Substitutions in an antibody Fv designed against a Streptomyces regulator

The target, a predicted transcriptional regulator from Streptomyces or possibly one domain of it, had the sequence: MRPLGELEAEIMNRLWTWGRPATARDVLVDLGRTRSIAYSTVKTVAEILHRKGLLRREKQGRAWLYEPTCTRQQYTASLMQDALGDNPDPAGALLSFVERMSADEVEALRSALRAAKRRSGT

The starting antibody Fv had the sequences: VH: EVQLQQSGAEIVRSGASVKLSCAASGFKSDDVYIHWVKQRPEQGLEWIGWINLEDGVAAYAPKFQGKATMTADTSSNTAYLQLSRLTSEDTAVYFCNGREYSGYDIEMSYWGQGTTLTVSS VL: DVLMTQTPLSLPVSLGDQASISCRSSQSLLAFNGNNLLEWYLQKPGQSPKLLIYKASNRYSGVPDRFSGSGSGTDFTLKISRVEAEDLGVYYCFQNVDIPYTFGGGTKLEIK

Co-folded model of the target and the binder:
């Protein structure tokens, strides 16, 4: 999975922040506060994100409502997984990553590992 | 039954424009994606873009932005491909492919017969 | 752009043989939802392309089960278990994960 392009990211970040389904028009109104952009451009990119599986859509009247299929954290995890999958030595990459962490970050990682182990067990 | 009827062969002078059509019938809904594909003589396939027949929203390959303009007429379920500033590089067969999805599965995929465009100098 | 590389370019076979066509992409075709957005097409001489396989391994409606697709990420294979005369033509792989969507260069299946 490739990283998001600029407009893709702007759309996803708004939908993640809003936490509710929204139309391409809703996104256009907010984007239009800081830049000039056409409705058709926003709508095209939203449809592309849907085809990529990052947005689901539901027809409401004549408009599509879009909603992320994943959380921002799940998307970030997917990018991290892809980075590890590209490395011929993933254990070495993880070790280097951990060696650069602060004590608070290491404790957060330990907590996350404990939570993940509980989910994979009965 | 699903049909995609493309317009007839065209011979057009270099520098001119042409508008090709693809009339769709028999799909279950108006939410149909029409993909346009170019095939030069003895060459492979090249994707131009897609347009949705219901709302006219389109995506283009960057190579064709400025060269190609896709439009749709919802009342006739017809997609159009306009090619501008024609050169010999535009001489090709142009196919339309109509696609209708159920979720992420392809429910229907049908091709038009192709339109041969010849650009003369 | 995602480069799609097909091998072989030409595949001579006898009727009844198994045929195998490889498609490699310069980037992963795996979408976020876990689908590999890779399609296989057959273009018979003088005809439009026709869809055989989508999402790497899903046969399109009406396609005989002697056609099968496999693979994930960047490496994909189309297999024909018993080649018939109507299978002649050029096979293309096609990615629709990133714009511009791109086809492979084609593999011509021909009878010896």
């Amino acid at each position: 999975m490739r990283p998001l392009g600029e407009l893709e990211a702007e759309i996803m970040n708004r939908l993640w922040t809003w936490g509710r389904p929204a139309t391409a028009r809703d996104v256009l109104v907010d984007l239009g506060r800081t830049r000039s952009i056409a409705y058709s451009t926003v709508k095209t990119v939203a449809e592309i994100l849907h085809r990529k599986g990052l947005l689901r859509r539901e027809k409401q009247g004549r408009a599509w409502l879009y909603e992320p299929t994943c959380t921002r954290q799940q998307y970030t995890a997917s990018l991290m997984q892809d980075a590890l999958g590209d490395n011929p030595d993933p254990a070495g990459a993880l070790l280097s990553f951990v060696e650069r962490m602060s004590a608070d970050e290491v404790e957060a990682l330990r907590s996350a590992l404990r939570a993940a182990k509980r989910r994979s067990g009965t | 039954e699903v049909q995609l009827q493309q317009s007839g062969a065209e011979i057009v002078r270099s520098g001119a424009s042409v508008k090709l059509s693809c009339a769709a019938s028999g799909f279950k809904s108006d939410d149909v994606y029409i993909h346009w594909v170019k095939q030069r003589p003895e060459q492979g396939l090249e994707w131009i873009g897609w347009i949705n027949l219901e709302d006219g929203v389109a995506a283009y390959a960057p190579k064709f932005q400025g060269k190609a303009t896709m439009t749709a007429d919802t009342s006739s379920n017809t997609a159009y491909l306009q090619l501008s500033r024609l050169t010999s590089e535009d001489t090709a067969v142009y196919f339309c492919n109509g696609r209708e999805y159920s979720g992420y599965d392809i429910e229907m995929s049908y091709w038009g017969q192709g339109t041969t465009l010849t650009v003369s100098s | 752009d995602v480069l799609m590389t097909q091998t072989p370019l030409s595949l001579p076979v006898s009727l009844g043989d198994q045929a195998s066509i490889s498609c490699r992409s310069s980037q992963s075709l795996l979408a976020f939802n876990g689908n590999n957005l890779l399609e296989w097409y057959l273009q018979k001489p003088g005809q439009s392309p026709k869809l055989l396989i989508y999402k790497a391994s899903n046969r399109y409606s009406g396609v005989p089960d002697r056609f099968s697709g496999s693979g994930s990420g960047t490496d994909f294979t189309l297999k024909i278990s018993r080649v018939e005369a109507e299978d002649l033509g050029v096979y293309y792989c096609f990615q629709n994960v990133d714009i511009p969507y791109t086809f492979g260069g084609g593999t011509k299946l021909e009878i010896k």

The site centered on a helical stretch from Tyr39 to Lys52. It extended to Arg57 and Lys59 on a strand, to Arg2 near the N-terminus, and to a patch formed by Met1, Leu54, Cys70, Tyr75 and Ser78. Heavy- and light-chain residues carry the prefixes H: and L: and are numbered sequentially along each chain, while unprefixed residues belong to the target. All structures and effects on binding were computed by a predictive model, and none was measured.

Round 1 changed H:asparagine 52 to aspartate and L:isoleucine 99 to leucine. The asparagine, in CDR-H2, had no stable target contact, and the isoleucine, in CDR-L3, rested against Ile48. Predicted affinity increased, and the variant became the working design. H:Asp52 formed a salt bridge with Lys43, while L:Leu99 kept the Ile48 contact. Elsewhere, H:Asp30 gained a salt bridge with Lys59, L:Asn33 gained a backbone hydrogen bond with Lys52, and two contacts with Thr44 were lost. A second carboxylate on Lys43, alongside H:Asp55, was a plausible source of the gain, although neither substitution was tested alone.

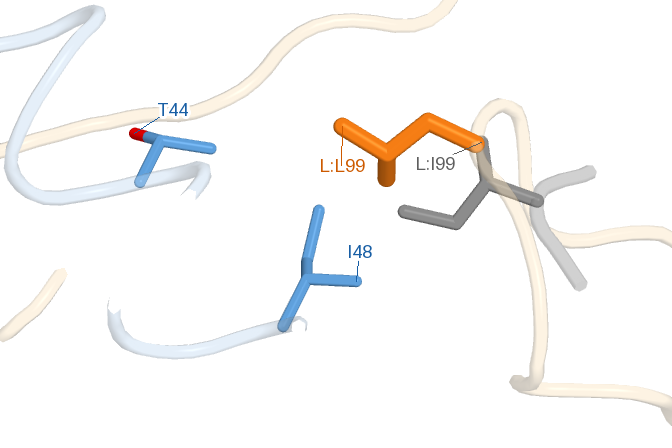
L:isoleucine 99 to leucine near Thr44 and Ile48, with the old side chain in gray, the new one in orange and target residues in blue. Dashes in these pictures mark polar contacts in a single prediction; the text counts only contacts that most of the models share.

Round 2 changed H:aspartate 52 to isoleucine and H:aspartate 55 to glutamate. Both aspartates had formed salt bridges with Lys43. The variant was less likely to bind, by the model, and was not kept. H:Glu55 still paired with Lys43, but H:Ile52 lay against Glu47, and H:Glu54 lost its salt bridge with Lys59. Trading a charge pair for a nonpolar group beside a carboxylate may have been costly, as may the longer side chain at H:55.

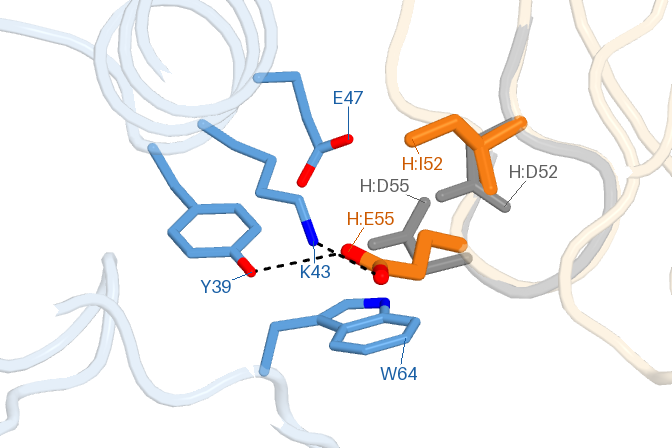
H:aspartate 52 to isoleucine and H:aspartate 55 to glutamate, with Tyr39, Lys43, Glu47 and Trp64.

Round 3 changed H:aspartate 30 to asparagine, at a CDR-H1 position that had paired with Lys59. Predicted affinity was essentially unchanged, so the working design stayed as it was. H:Asn30 made no persistent target contact. The salt bridge appeared dispensable, perhaps because H:Glu54 also paired with Lys59.

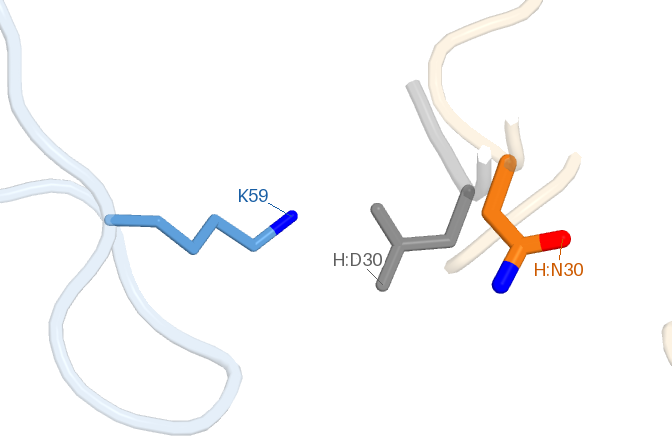
H:aspartate 30 to asparagine, shown with Lys59.

Round 4 changed H:serine 109 to aspartate in CDR-H3, where the serine had no stable contact with the target. The model rated the variant more likely to bind, and it was carried forward. H:Asp109 also stayed clear of the target, and the only difference at the interface was a lost hydrogen bond between H:Tyr33 and Glu47. The contacts did not explain the gain. An effect on loop shape or a longer-range attraction to the basic site was possible.

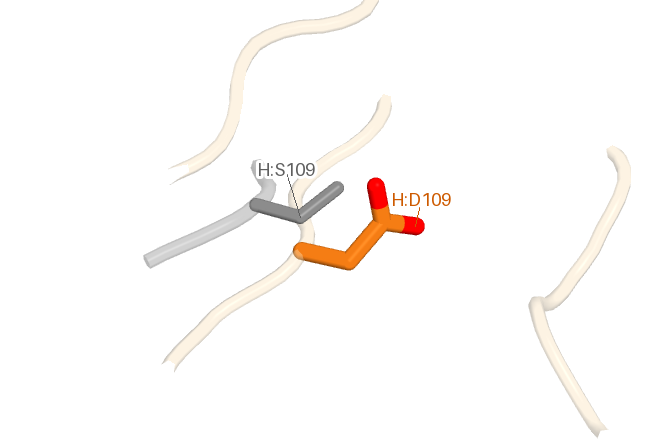
H:serine 109 to aspartate, with no target residue close enough to be drawn.

Round 5 changed L:phenylalanine 32 to tyrosine and L:aspartate 98 to asparagine. The phenylalanine, in CDR-L1, had nestled among Met1, Gly53, Leu54, Cys70, Tyr75 and Ser78, with its backbone hydrogen-bonded to that of Lys52. The aspartate, in CDR-L3, had bridged Arg2 and Lys52 while lying near the like-charged Glu8. Predicted affinity decreased sharply, and the pair was discarded. L:Tyr32 retained all of the phenylalanine's contacts, whereas L:Asn98 made only a hydrogen bond to Lys52. The loss of two salt bridges was the most visible explanation, but a cost of placing a hydroxyl in the largely nonpolar patch could not be excluded.

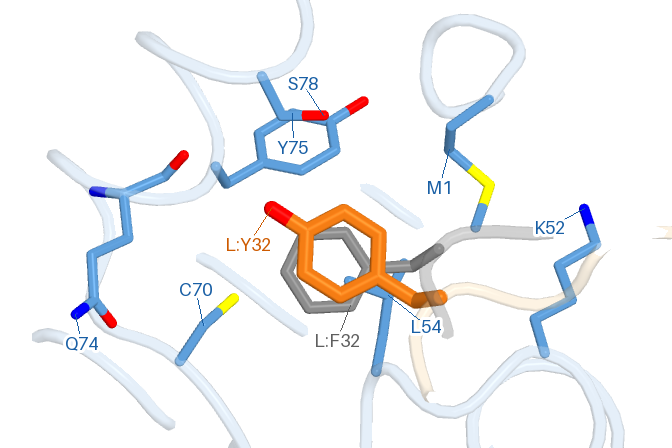
L:phenylalanine 32 to tyrosine among Met1, Lys52, Leu54, Cys70, Tyr75 and Ser78.

Round 6 changed H:aspartate 55 to histidine and L:phenylalanine 32 to aspartate. The original residues had engaged Lys43 and the patch around Leu54, respectively. By the model, this variant was far less likely to bind, and it was set aside. The complex could not be modeled reliably, so no new contacts were assigned. Either change could have been responsible, since one removed the negative charge facing a lysine and the other put a carboxylate where an aromatic ring had fitted.

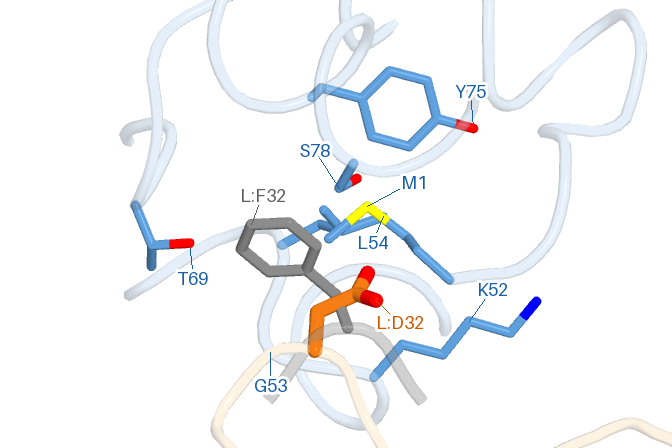
L:phenylalanine 32 to aspartate, with Met1, Lys52, Gly53, Leu54, Tyr75 and Ser78.

Round 7 changed H:aspartate 55 to arginine, reversing the charge of a residue that had paired with Lys43. A large decrease in predicted affinity followed, and the working design was retained. The model settled on no dependable binding geometry. Because this substitution stood alone, the loss could be assigned to H:55. The arginine probably both removed a salt bridge and brought a bulky positive group toward Lys43, Lys59 and Arg62.

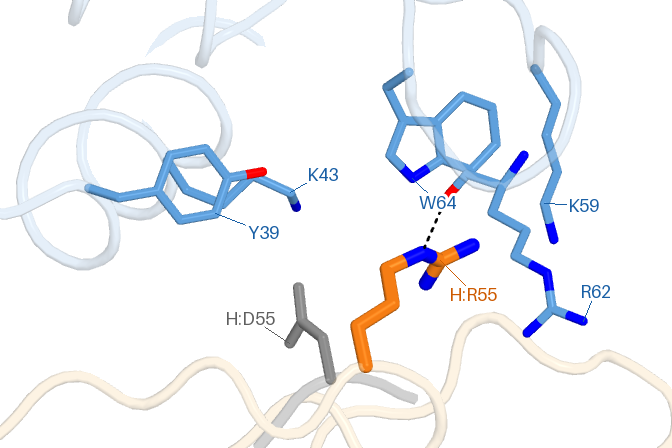
H:aspartate 55 to arginine, with Tyr39, Lys43, Lys59, Arg62 and Trp64.

Round 8 changed H:aspartate 52 to tyrosine and L:phenylalanine 32 to isoleucine. The aspartate had been the other partner of Lys43, and the phenylalanine had contacted the patch around Leu54. The variant was much less likely to bind, by the model, and was dropped. Its placement on the target was too uncertain to interpret. Tyrosine could not supply the charge pair, and isoleucine, although hydrophobic, may have been too short and branched to replace a flat ring. Their separate effects remained unknown.

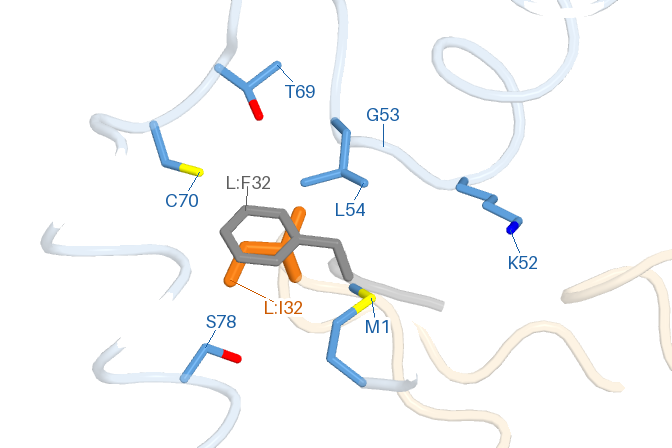
L:phenylalanine 32 to isoleucine, with Met1, Lys52, Gly53, Leu54, Cys70 and Ser78.

Round 9 changed L:phenylalanine 32 to glycine and L:asparagine 33 to phenylalanine. Both original residues had made backbone hydrogen bonds with Lys52 and touched Gly53, and the phenylalanine had also covered the neighboring patch. Predicted affinity decreased steeply, and neither substitution was kept. Again, no credible arrangement of the complex emerged. Moving the ring one position along apparently did not compensate for its removal, and the glycine may also have loosened the loop.

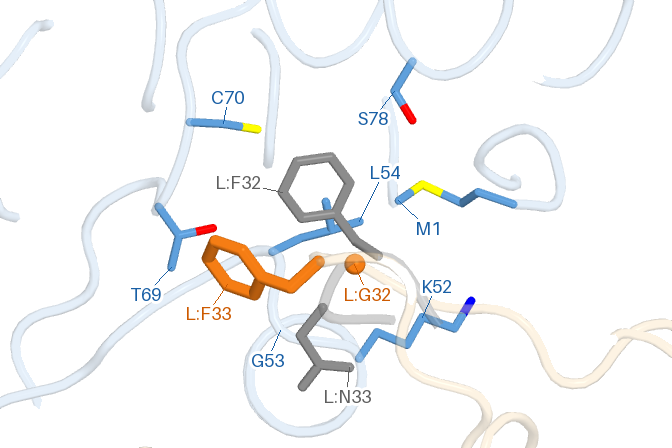
L:phenylalanine 32 to glycine and L:asparagine 33 to phenylalanine, with Met1, Lys52, Gly53, Leu54 and Cys70.

Round 10 changed L:tyrosine 101 to arginine in CDR-L3, where the tyrosine had leaned on Ile48. The model judged the variant less likely to bind, leaving the working design in place. L:Arg101 lost the Ile48 contact and lay close to Arg51, and L:Asp98 no longer paired with Lys52. Repulsion between the arginines, together with the lost nonpolar contact, probably accounted for the decrease.

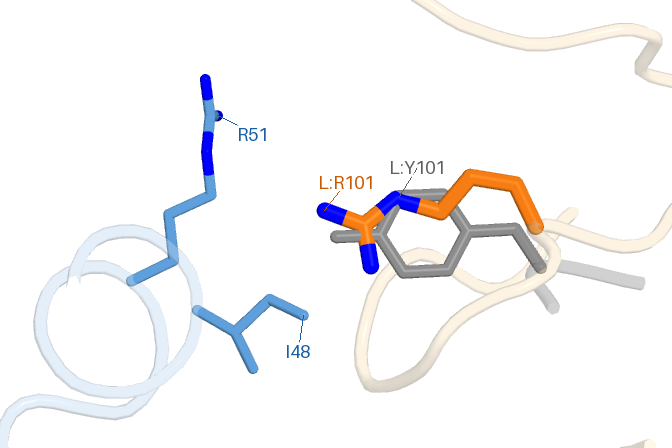
L:tyrosine 101 to arginine beside Ile48 and Arg51.

Round 11 changed H:lysine 28 to threonine, at a CDR-H1 position with no lasting target contact. Predicted affinity stayed about level, and the substitution was not adopted. H:Thr28 did not engage the target either. Removing a positive charge this far from the site seemed to matter little.

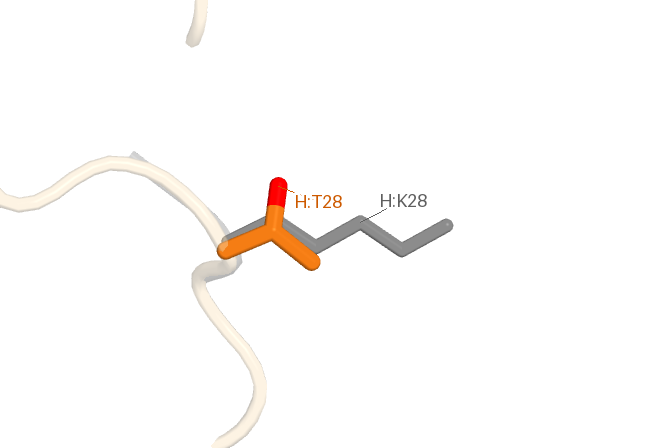
H:lysine 28 to threonine, with no target residue near enough to appear.

Round 12 changed H:tryptophan 50 to phenylalanine. The tryptophan, in CDR-H2, had lain across Thr44, Ile48 and Arg51. The variant was about as likely to bind, by the model, and the tryptophan was retained. H:Phe50 touched only Thr44, and a few packing contacts elsewhere were lost, but L:Asn33 gained a hydrogen bond to the Arg51 backbone and packed against Lys52. A smaller aromatic ring appeared adequate, possibly helped by these adjustments.

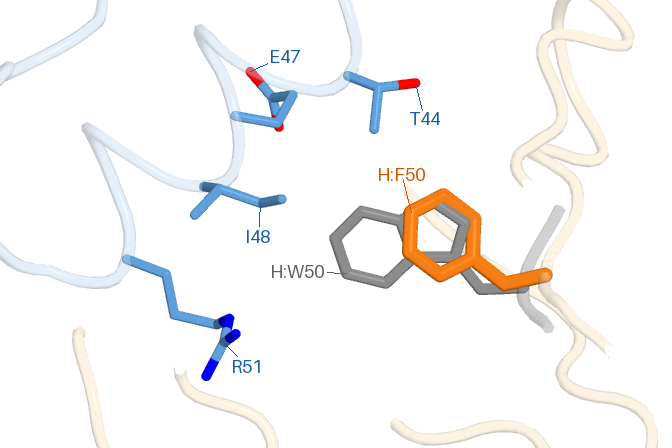
H:tryptophan 50 to phenylalanine, with Thr44, Glu47, Ile48 and Arg51.

Round 13 changed H:tryptophan 50 to aspartate and L:valine 97 to isoleucine. The tryptophan had covered Thr44, Ile48 and Arg51, while the valine, in CDR-L3, had only grazed Ile48 and Lys52. Predicted affinity decreased greatly, and the variant was rejected. H:Asp50 held no target contact, L:Ile97 packed against Lys52, and H:Tyr104 lost its hydrogen bond to the His50 backbone. A new salt bridge between H:Glu54 and Arg62 did not make up the difference. Replacing the ring with a carboxylate near Glu47 was the likelier cause, though the isoleucine may have contributed.

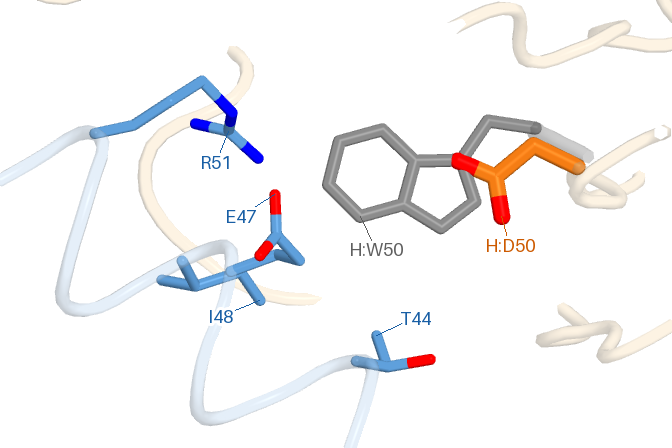
H:tryptophan 50 to aspartate, with Thr44, Glu47, Ile48 and Arg51.

Round 14 changed H:aspartate 30 to asparagine and L:tyrosine 101 to phenylalanine. The original residues had paired with Lys59 and packed against Ile48, respectively. The variant was more likely to bind, by the model, and became the working design. H:Asn30 gave up the salt bridge, and L:Phe101 preserved the Ile48 contact. Since the asparagine alone had been neutral in round 3, albeit in an earlier background, the phenylalanine was the more probable source of the gain. A ring without a hydroxyl may have suited Ile48 better, although no new contact confirmed this.

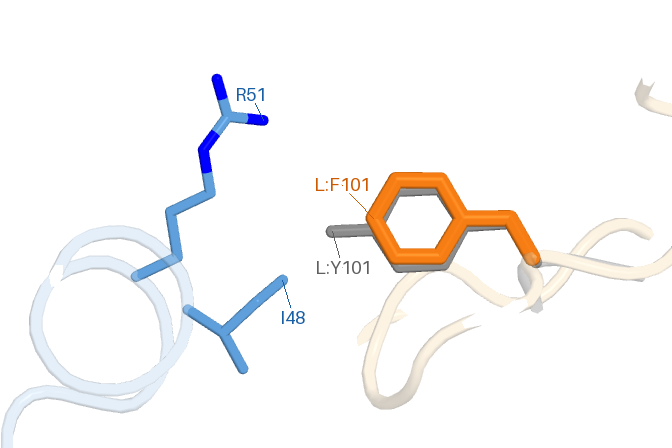
L:tyrosine 101 to phenylalanine beside Ile48 and Arg51.

This last design was the best overall and was far more likely to bind than the start, by the model, with a confidently predicted interface. It carried H:Asn30, H:Asp52, H:Asp109, L:Leu99 and L:Phe101, and its sequences were: VH: EVQLQQSGAEIVRSGASVKLSCAASGFKSNDVYIHWVKQRPEQGLEWIGWIDLEDGVAAYAPKFQGKATMTADTSSNTAYLQLSRLTSEDTAVYFCNGREYSGYDIEMDYWGQGTTLTVSS VL: DVLMTQTPLSLPVSLGDQASISCRSSQSLLAFNGNNLLEWYLQKPGQSPKLLIYKASNRYSGVPDRFSGSGSGTDFTLKISRVEAEDLGVYYCFQNVDLPFTFGGGTKLEIK

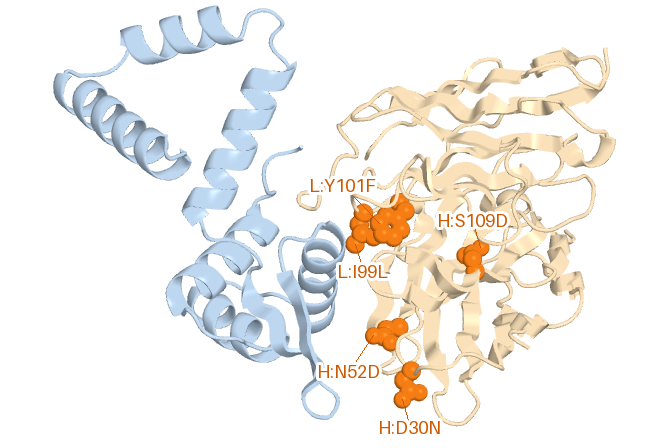
The final complex, with the target in pale blue, the binder in pale orange and side chains that differ from the start as orange spheres.

Overall, the predictions favored a binder that met this basic site with well-placed carboxylates. H:Asp52 and H:Asp55 paired with Lys43, and L:Asp98 with Arg2 and Lys52. H:Asp31 and H:Glu54 paired with Arg57 and Lys59 but were never varied. Charge was not uniformly useful, since H:Asp30 was dispensable, while the benefit of H:Asp109 came without any contact.

The nonpolar surfaces favored phenylalanine at L:32 in the patch around Leu54, tryptophan or phenylalanine at H:50 over Thr44, and leucine at L:99 with phenylalanine at L:101 against Ile48. The predictions argued most directly against arginine at H:55 or L:101, close to the target's own positive charges. They also disfavored replacing L:Phe32, removing the charge at H:52 or L:98, and putting aspartate at H:50, although each of these was tested only alongside another substitution.